# Nanobody mutations against 4a-hydroxytetrahydrobiopterin dehydratase

The target was 4a-hydroxytetrahydrobiopterin dehydratase from Dothideomycetes.

Target sequence: MQPKIATGEDENKVKSELEELVSSGWQLDKNEVQVAKTYHLASYRNVKFLSLEIMSRSQLKNHHPVLTTTVSSVTVHWTTHNPPGLTEKDTLMAKYCDNVAEIIGTVDPEESKKCGSAQSQI

Starting nanobody, numbered sequentially along the chain: QVQLVESGGGLVQAGGSLRLSCAASGYTIDDAPMGWFRQAPGKEREGVAAMLPVHGYTLYADSVKGRFTISRDKGKNTVYLQMDSLKPEDTATYYCAAVDSERGGRLDLHWGQGTQVTVSS

Computed backbone of the complex, before any changes:
Amino acid sequence: MQPKIATGEDENKVKSELEELVSSGWQLDKNEVQVAKTYHLASYRNVKFLSLEIMSRSQLKNHHPVLTTTVSSVTVHWTTHNPPGLTEKDTLMAKYCDNVAEIIGTVDPEESKKCGSAQSQI
Amino acid sequence: QVQLVESGGGLVQAGGSLRLSCAASGYTIDDAPMGWFRQAPGKEREGVAAMLPVHGYTLYADSVKGRFTISRDKGKNTVYLQMDSLKPEDTATYYCAAVDSERGGRLDLHWGQGTQVTVSS
Repeated sequence: MQPKIATGEDENKVKSELEELVSSGWQLDKNEVQVAKTYHLASYRNVKFLSLEIMSRSQLKNHHPVLTTTVSSVTVHWTTHNPPGLTEKDTLMAKYCDNVAEIIGTVDPEESKKCGSAQSQI
Repeated sequence: QVQLVESGGGLVQAGGSLRLSCAASGYTIDDAPMGWFRQAPGKEREGVAAMLPVHGYTLYADSVKGRFTISRDKGKNTVYLQMDSLKPEDTATYYCAAVDSERGGRLDLHWGQGTQVTVSS
């Protein structure tokens, strides 16, 4: 894995943080300039809660992701545009996402599609 | 150094109540996501209750809704779990967890050591 780390960063520190993130399910894109992860949630309410916590922290840190939601999932992308590449802002926000998702609770992708026992009775 | 210390566990008869406390030191839990988890022997750890800073939202597992209440006292840097109408199925080690609230570039999830709750029938 050879991430494109932004100019001015401590490259060894950012690489180490990226390795931890990859081990927790984050993926580098094909251009190696951003990381992304998809969380699966038991309900749309939890999709909203996770998204709101991420957006609130992003505003506080003035560092913003691309978020994509479905009825049962949140996909988050982190990169830095100026200077371009991956920075410690990206790795810290990615770790924040993982920690909030653990507090809220995530589910396996198959379970998120069903959301409950009534939907599985076919 | 950051520490979370749970207390308030014990043995209680079914239908009884307990109040768990999680005292934090080494950082402020104000404005941080936090939650209570439990683990029974041979089972995976599961979320029980959470408190989120955005709009003060609270979450509960379906199995505890209406019986358990999460709260916090900002002045004491402490989060609580009030557990009412306890059932034998609530028997577990209970842990609190908190997201570090912007310290030093690390946003670790911090865990306490746990407190045992045993509900006899």

All structures and outcomes here came from computational prediction, and none was measured in an experiment.

## Step 1: L109A

Binder L109, in CDR3, lay against N99, E102 and I103 on a target helix. With alanine in its place, the modelled interface deteriorated. A109 only grazed N99, although binder L107 picked up target L92. A methyl group was probably too short to cover the surface that leucine had filled.

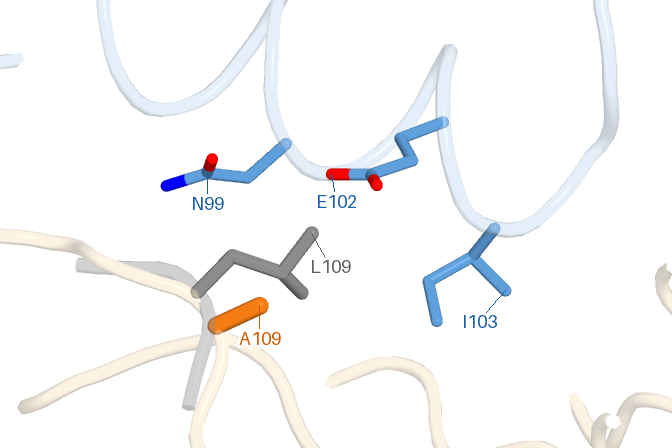
L109A beside target N99, E102 and I103, with the old side chain in gray, the new one in orange and target residues in blue. Throughout, dashed lines are the polar contacts of just the one model drawn; some don't hold up in repeat predictions, and the text doesn't count them.

## Step 2: L109Y

The same leucine, resting on target N99, E102 and I103, became tyrosine. The modelled interface deteriorated sharply. No reliable pose emerged, so contacts could not explain the result, though a rigid ring may have been too bulky here.

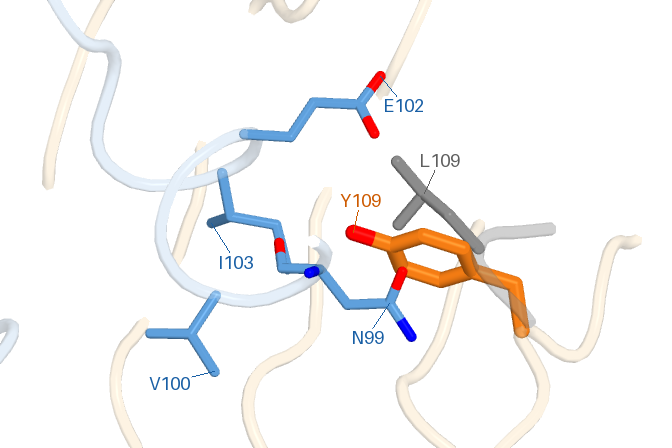
L109Y with target N99, V100, E102 and I103.

## Step 3: L109S

Serine was next to replace binder L109 against that helix, and a large deterioration of the modelled interface followed. S109 hydrogen-bonded to target N99, and binder L59 reached target I122, but leucine's packing was gone. The polar contact apparently could not make up for the lost nonpolar surface.

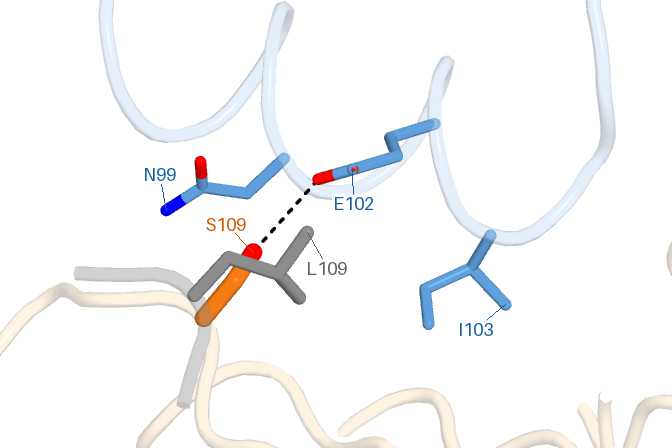
L109S with target N99, E102 and I103.

## Step 4: G35F

Binder G35, in CDR1, made only marginal contact with target I103. Phenylalanine there made the modelled interface deteriorate severely. The variant had no dependable pose from which to read contacts; one possibility was that the ring crowded a space that glycine had left open.

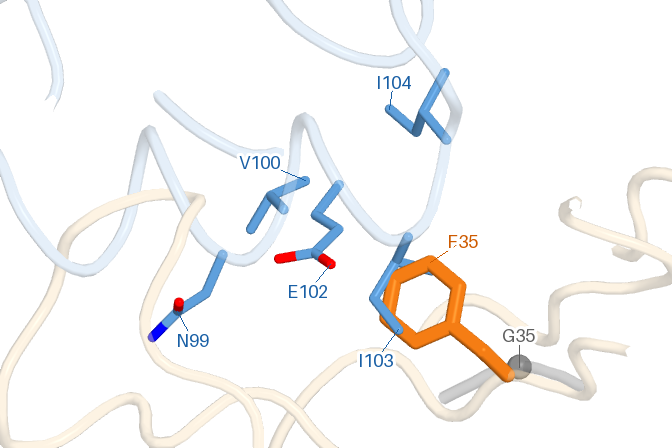
G35F laid onto the earlier design's pose, with target N99, V100, E102, I103 and I104.

## Step 5: P53S

Binder P53, in CDR2, rested against the helical target residue E53 and was changed to serine. The modelled interface improved greatly. S53 hydrogen-bonded to E53 through both its backbone and its side chain, and binder L107 gained contact with target L92. Proline has neither a backbone NH nor a hydroxyl, so serine probably helped by offering donors to the glutamate. The P53S variant became the parent sequence.

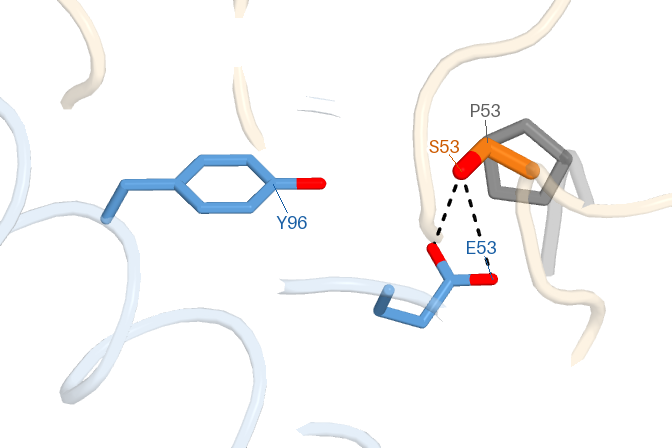
P53S with target E53 and Y96.

## Step 6: Y57I

In CDR2, binder Y57 leaned on target F49. Exchanging it for isoleucine left the modelled interface essentially unchanged. I57 still met F49, suggesting that this contact needed nonpolar surface but no aromatic ring. The parent sequence kept Y57.

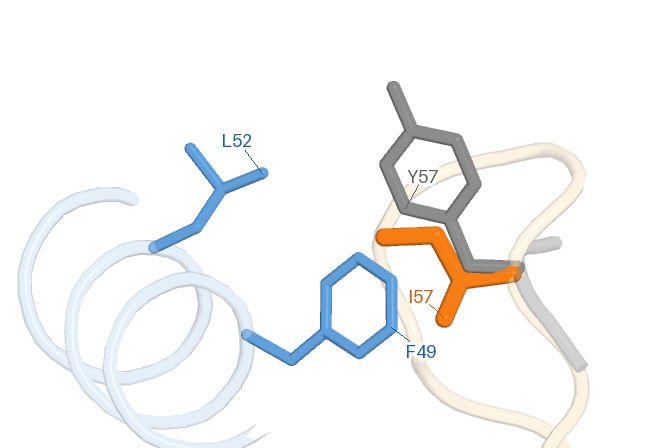
Y57I with target F49 and L52.

## Step 7: G35N

Binder G35, at the fringe of target I103, was mutated to asparagine. The modelled interface deteriorated markedly. N35 pressed against I103, and binder A32 and P33 reached target Y96 and E53, respectively. However, binder L52 lost target I104, and binder L109 lost target E102. As with phenylalanine, there may have been too little room for the added side chain.

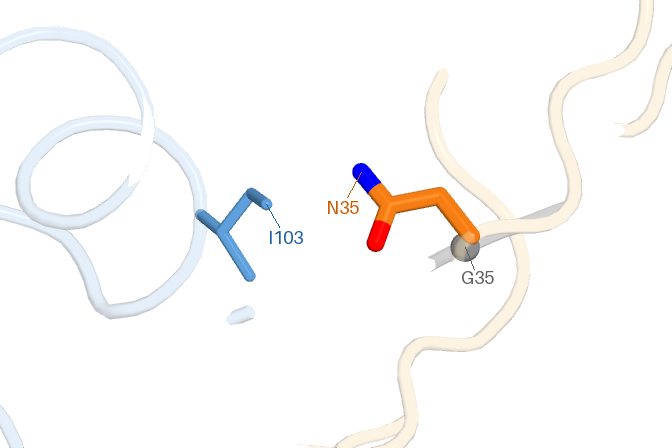
G35N with target I103, the old binder laid onto the new pose.

## Step 8: L52Y

Binder L52, in CDR2, sat against target F49, E53 and I104. Mutation to tyrosine brought a steep deterioration in the modelled interface. Y52 kept F49 and E53, touched target L52, and hydrogen-bonded to that residue's backbone and to target S56. It gave up I104, however, while binder V54 lost its packing and its backbone hydrogen bond to target E53. The larger side chain seemed to displace its neighbor, at a cost that new contacts elsewhere did not repay.

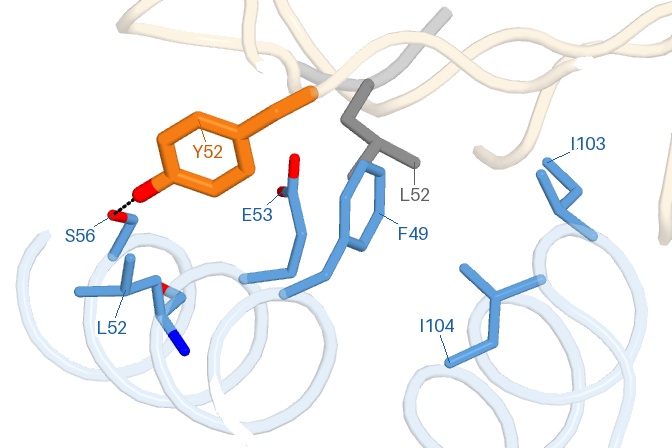
L52Y with target F49, L52, E53, S56, I103 and I104.

## Step 9: Y57W

Tryptophan replaced binder Y57 against target F49, and the modelled interface held about level. W57 touched target L52 as well as F49, while binder L107 lost target L92. The position appeared to accept nonpolar side chains of quite different sizes without favoring any. The mutation was not carried forward.

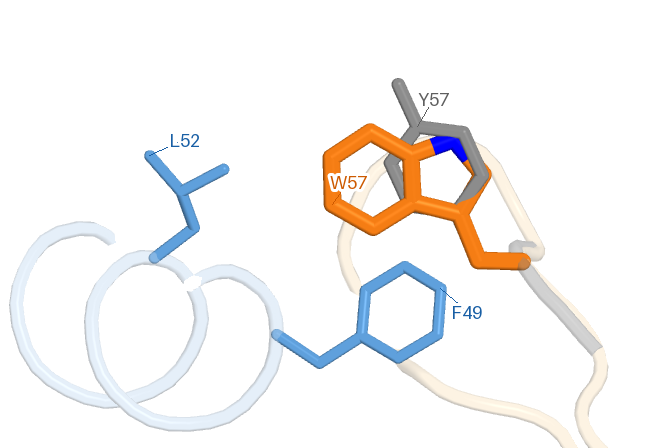
Y57W with target F49 and L52.

## Step 10: L52R

Binder L52, with its contacts to target F49, E53 and I104, was changed to arginine. The modelled interface deteriorated. R52 formed a salt bridge with target E53 and hydrogen bonds to target S56 and the backbone of target L52. Like tyrosine, though, it abandoned I104 and cost binder V54 its backbone bond to E53. A salt bridge from binder R45 to target E102 also disappeared. Leucine probably suited the site because it reached I104 without disturbing the loop.

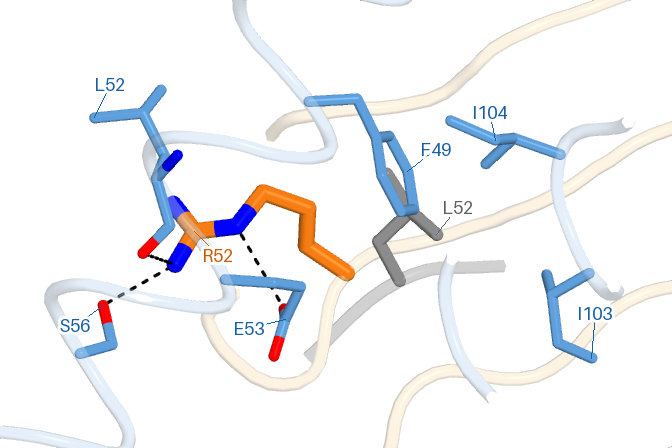
L52R with target F49, L52, E53, S56, I103 and I104.

## Step 11: T58P

Binder T58, in CDR2, had no consistent contact with the target. When it became proline, the modelled interface deteriorated. P58 just brushed target R45, and over in CDR3, binder D108 lost its salt bridge to target K95. Local contacts did not explain the outcome; proline may have strained the backbone between binder Y57 and L59, both of which touched the target.

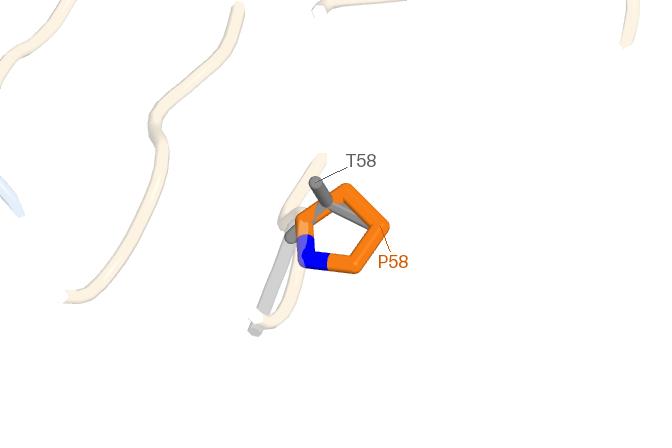
T58P, with no target residue close enough to be drawn.

## Step 12: L107Y

Binder L107, in CDR3, lay on target L92 and Y96, with a backbone hydrogen bond to target N99. With tyrosine at this position, the modelled interface improved. Y107 preserved those contacts and extended to target R57, while binder R106 gained contact with L92. The broad ring probably covered more of this helical surface, and aromatic rings generally pair well with arginine. L107Y joined P53S in the parent sequence.

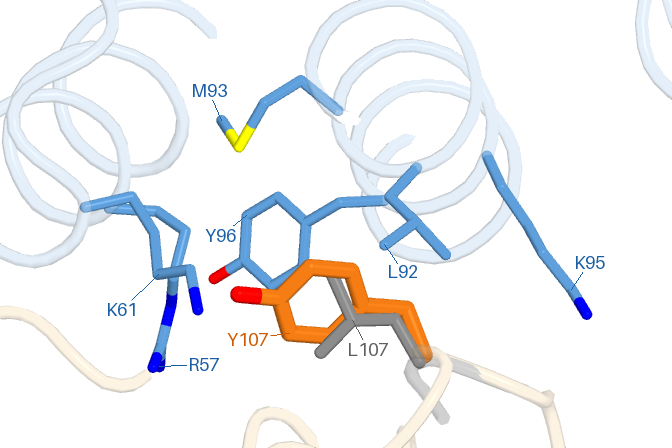
L107Y with target R57, K61, L92, M93, K95 and Y96.

## Step 13: V99I

Binder V99, in CDR3, touched target Y96 and N99. Lengthening it to isoleucine made no appreciable difference to the modelled interface. I99 additionally reached target V100 and I103, but binder P33 lost V100 and binder F37 lost I103. The packing seemed merely to have been redistributed, and V99 stayed.

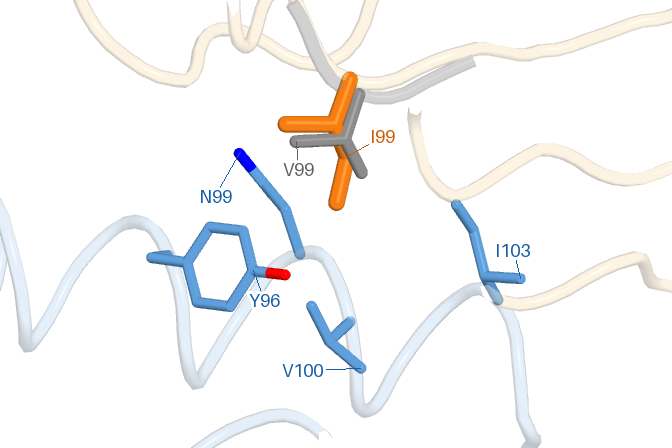
V99I with target Y96, N99, V100 and I103.

## Step 14: L109D

Aspartate was placed at binder position 109, where leucine covered target N99, E102 and I103. The modelled interface deteriorated heavily. D109 held no stable contact, the pose shifted, and binder F37 and L59 lost target I103 and I122, respectively. A carboxylate was probably a poor match for the nonpolar I103 and may have been repelled by target E102.

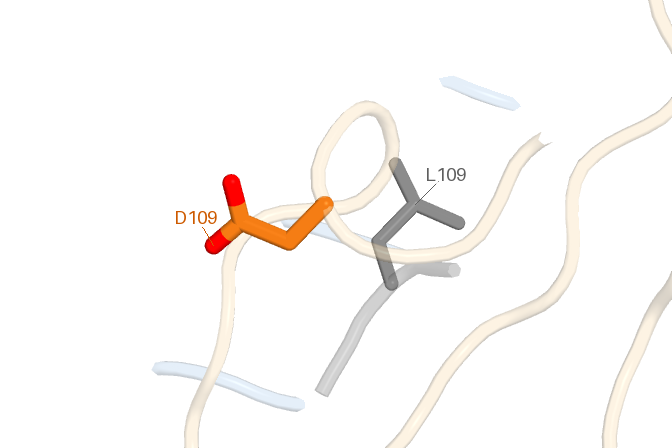
L109D, the old binder laid onto the new pose, with no target residue close enough to be drawn.

## Step 15: M34F

Binder M34, in CDR1, scarcely reached target I103. The modelled interface was much the same after mutation to phenylalanine. F34 remained just as peripheral, although binder P33 lost target Y96 and V100. This side chain probably faced the nanobody's core more than the target. Methionine was retained.

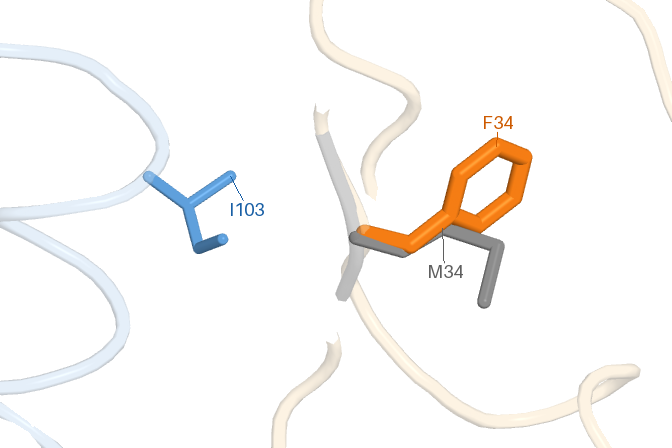
M34F with target I103.

## Step 16: L59I

In CDR2, binder L59 bridged target F49, I104 and the loop residue I122. Its isomer isoleucine neither improved nor worsened the modelled interface noticeably. I59 met the same partners; elsewhere, binder A50 gained target I103 and binder P33 lost target Y96. Either branching pattern apparently fitted this hydrophobic patch, and the parent sequence kept leucine.

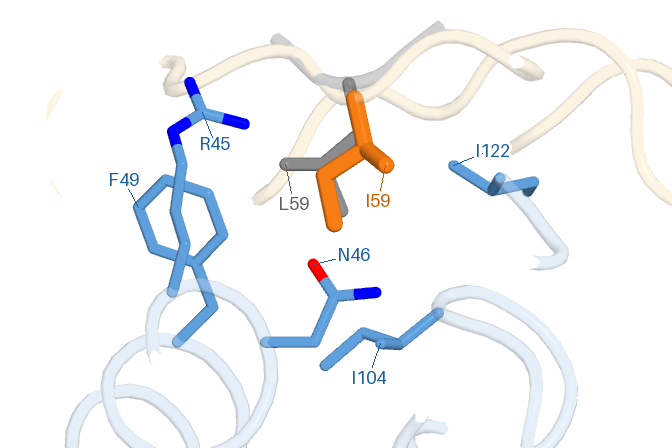
L59I with target R45, N46, F49, I104 and I122.

## Step 17: Y107I

Binder Y107 spanned target R57, L92 and Y96 and hydrogen-bonded through its backbone to target N99. On mutation to isoleucine, the modelled interface deteriorated. I107 held L92 and Y96 but lost R57 and the hydrogen bond, and binder R106 lost its salt bridge to target E17. Shorter reach likely accounted for R57. Since leucine had supported the backbone bond, isoleucine's branching next to the main chain may also have disturbed the loop.

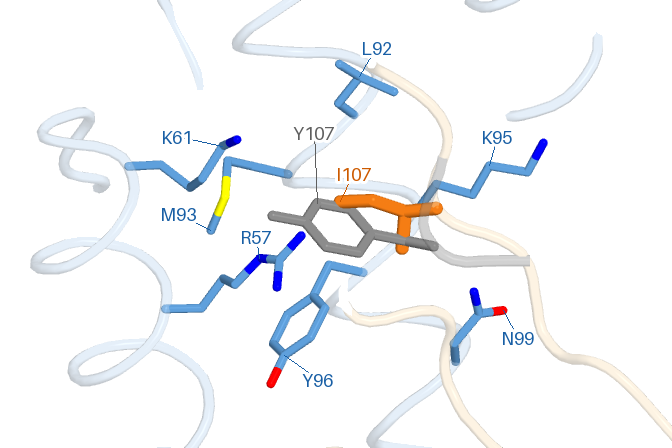
Y107I with target R57, K61, L92, M93, K95, Y96 and N99.

## Step 18: Y107F

Phenylalanine removed the hydroxyl from binder Y107, whose ring lay against target R57, L92 and Y96. The modelled interface stayed comparable. F107 kept those contacts and the backbone bond to target N99, and also touched target K61. This suggested that the ring mattered more than the hydroxyl. The parent sequence retained tyrosine.

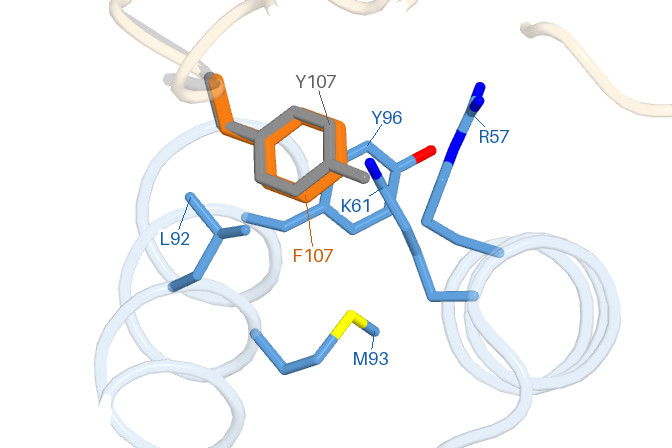
Y107F with target R57, K61, L92, M93 and Y96.

## P53S+L107Y and what the predictions favored

The best design overall was P53S+L107Y. Its modelled interface was greatly improved over the start and was predicted with confidence.

Final sequence: QVQLVESGGGLVQAGGSLRLSCAASGYTIDDAPMGWFRQAPGKEREGVAAMLSVHGYTLYADSVKGRFTISRDKGKNTVYLQMDSLKPEDTATYYCAAVDSERGGRYDLHWGQGTQVTVSS

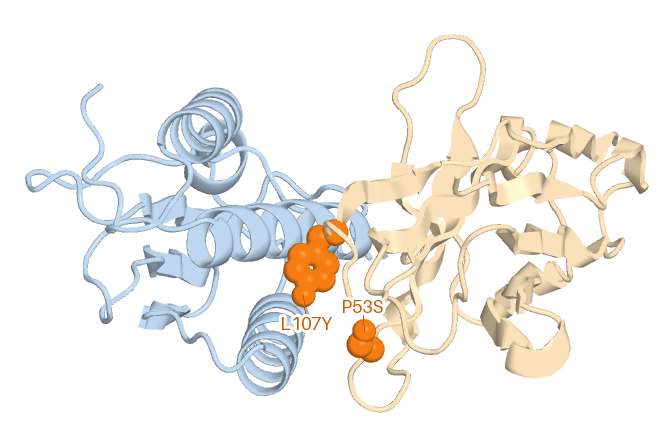
The whole final complex, with the target in pale blue, the binder in pale orange and the side chains that differ from the start as orange spheres.

The predictions favored nonpolar coverage of the target's helices, supported by well-placed hydrogen bonds. In CDR2, that meant a small hydrogen-bond donor at binder position 53 for target E53, with the V54 backbone bond intact, and leucine at binder position 52 against target F49 and I104. Binder positions 57 and 59 also covered F49 and tolerated the hydrophobic alternatives tried.

In CDR3, the predictions favored an aromatic ring at binder position 107, reaching target R57, L92 and Y96, and leucine at 109 against target N99, E102 and I103. Valine and isoleucine served similarly at binder position 99. Salt bridges from binder R106 to target E17 and E88, and from binder D108 to target K95, completed this region, though neither binder residue was mutated.

The changes to avoid, by these predictions, were small, polar, acidic or bulky replacements for binder L109, added bulk at G35, long side chains at 52, proline at 53 or 58, and isoleucine at 107. New hydrogen bonds or salt bridges did not pay off when they came at the expense of hydrophobic packing on target I103 or I104.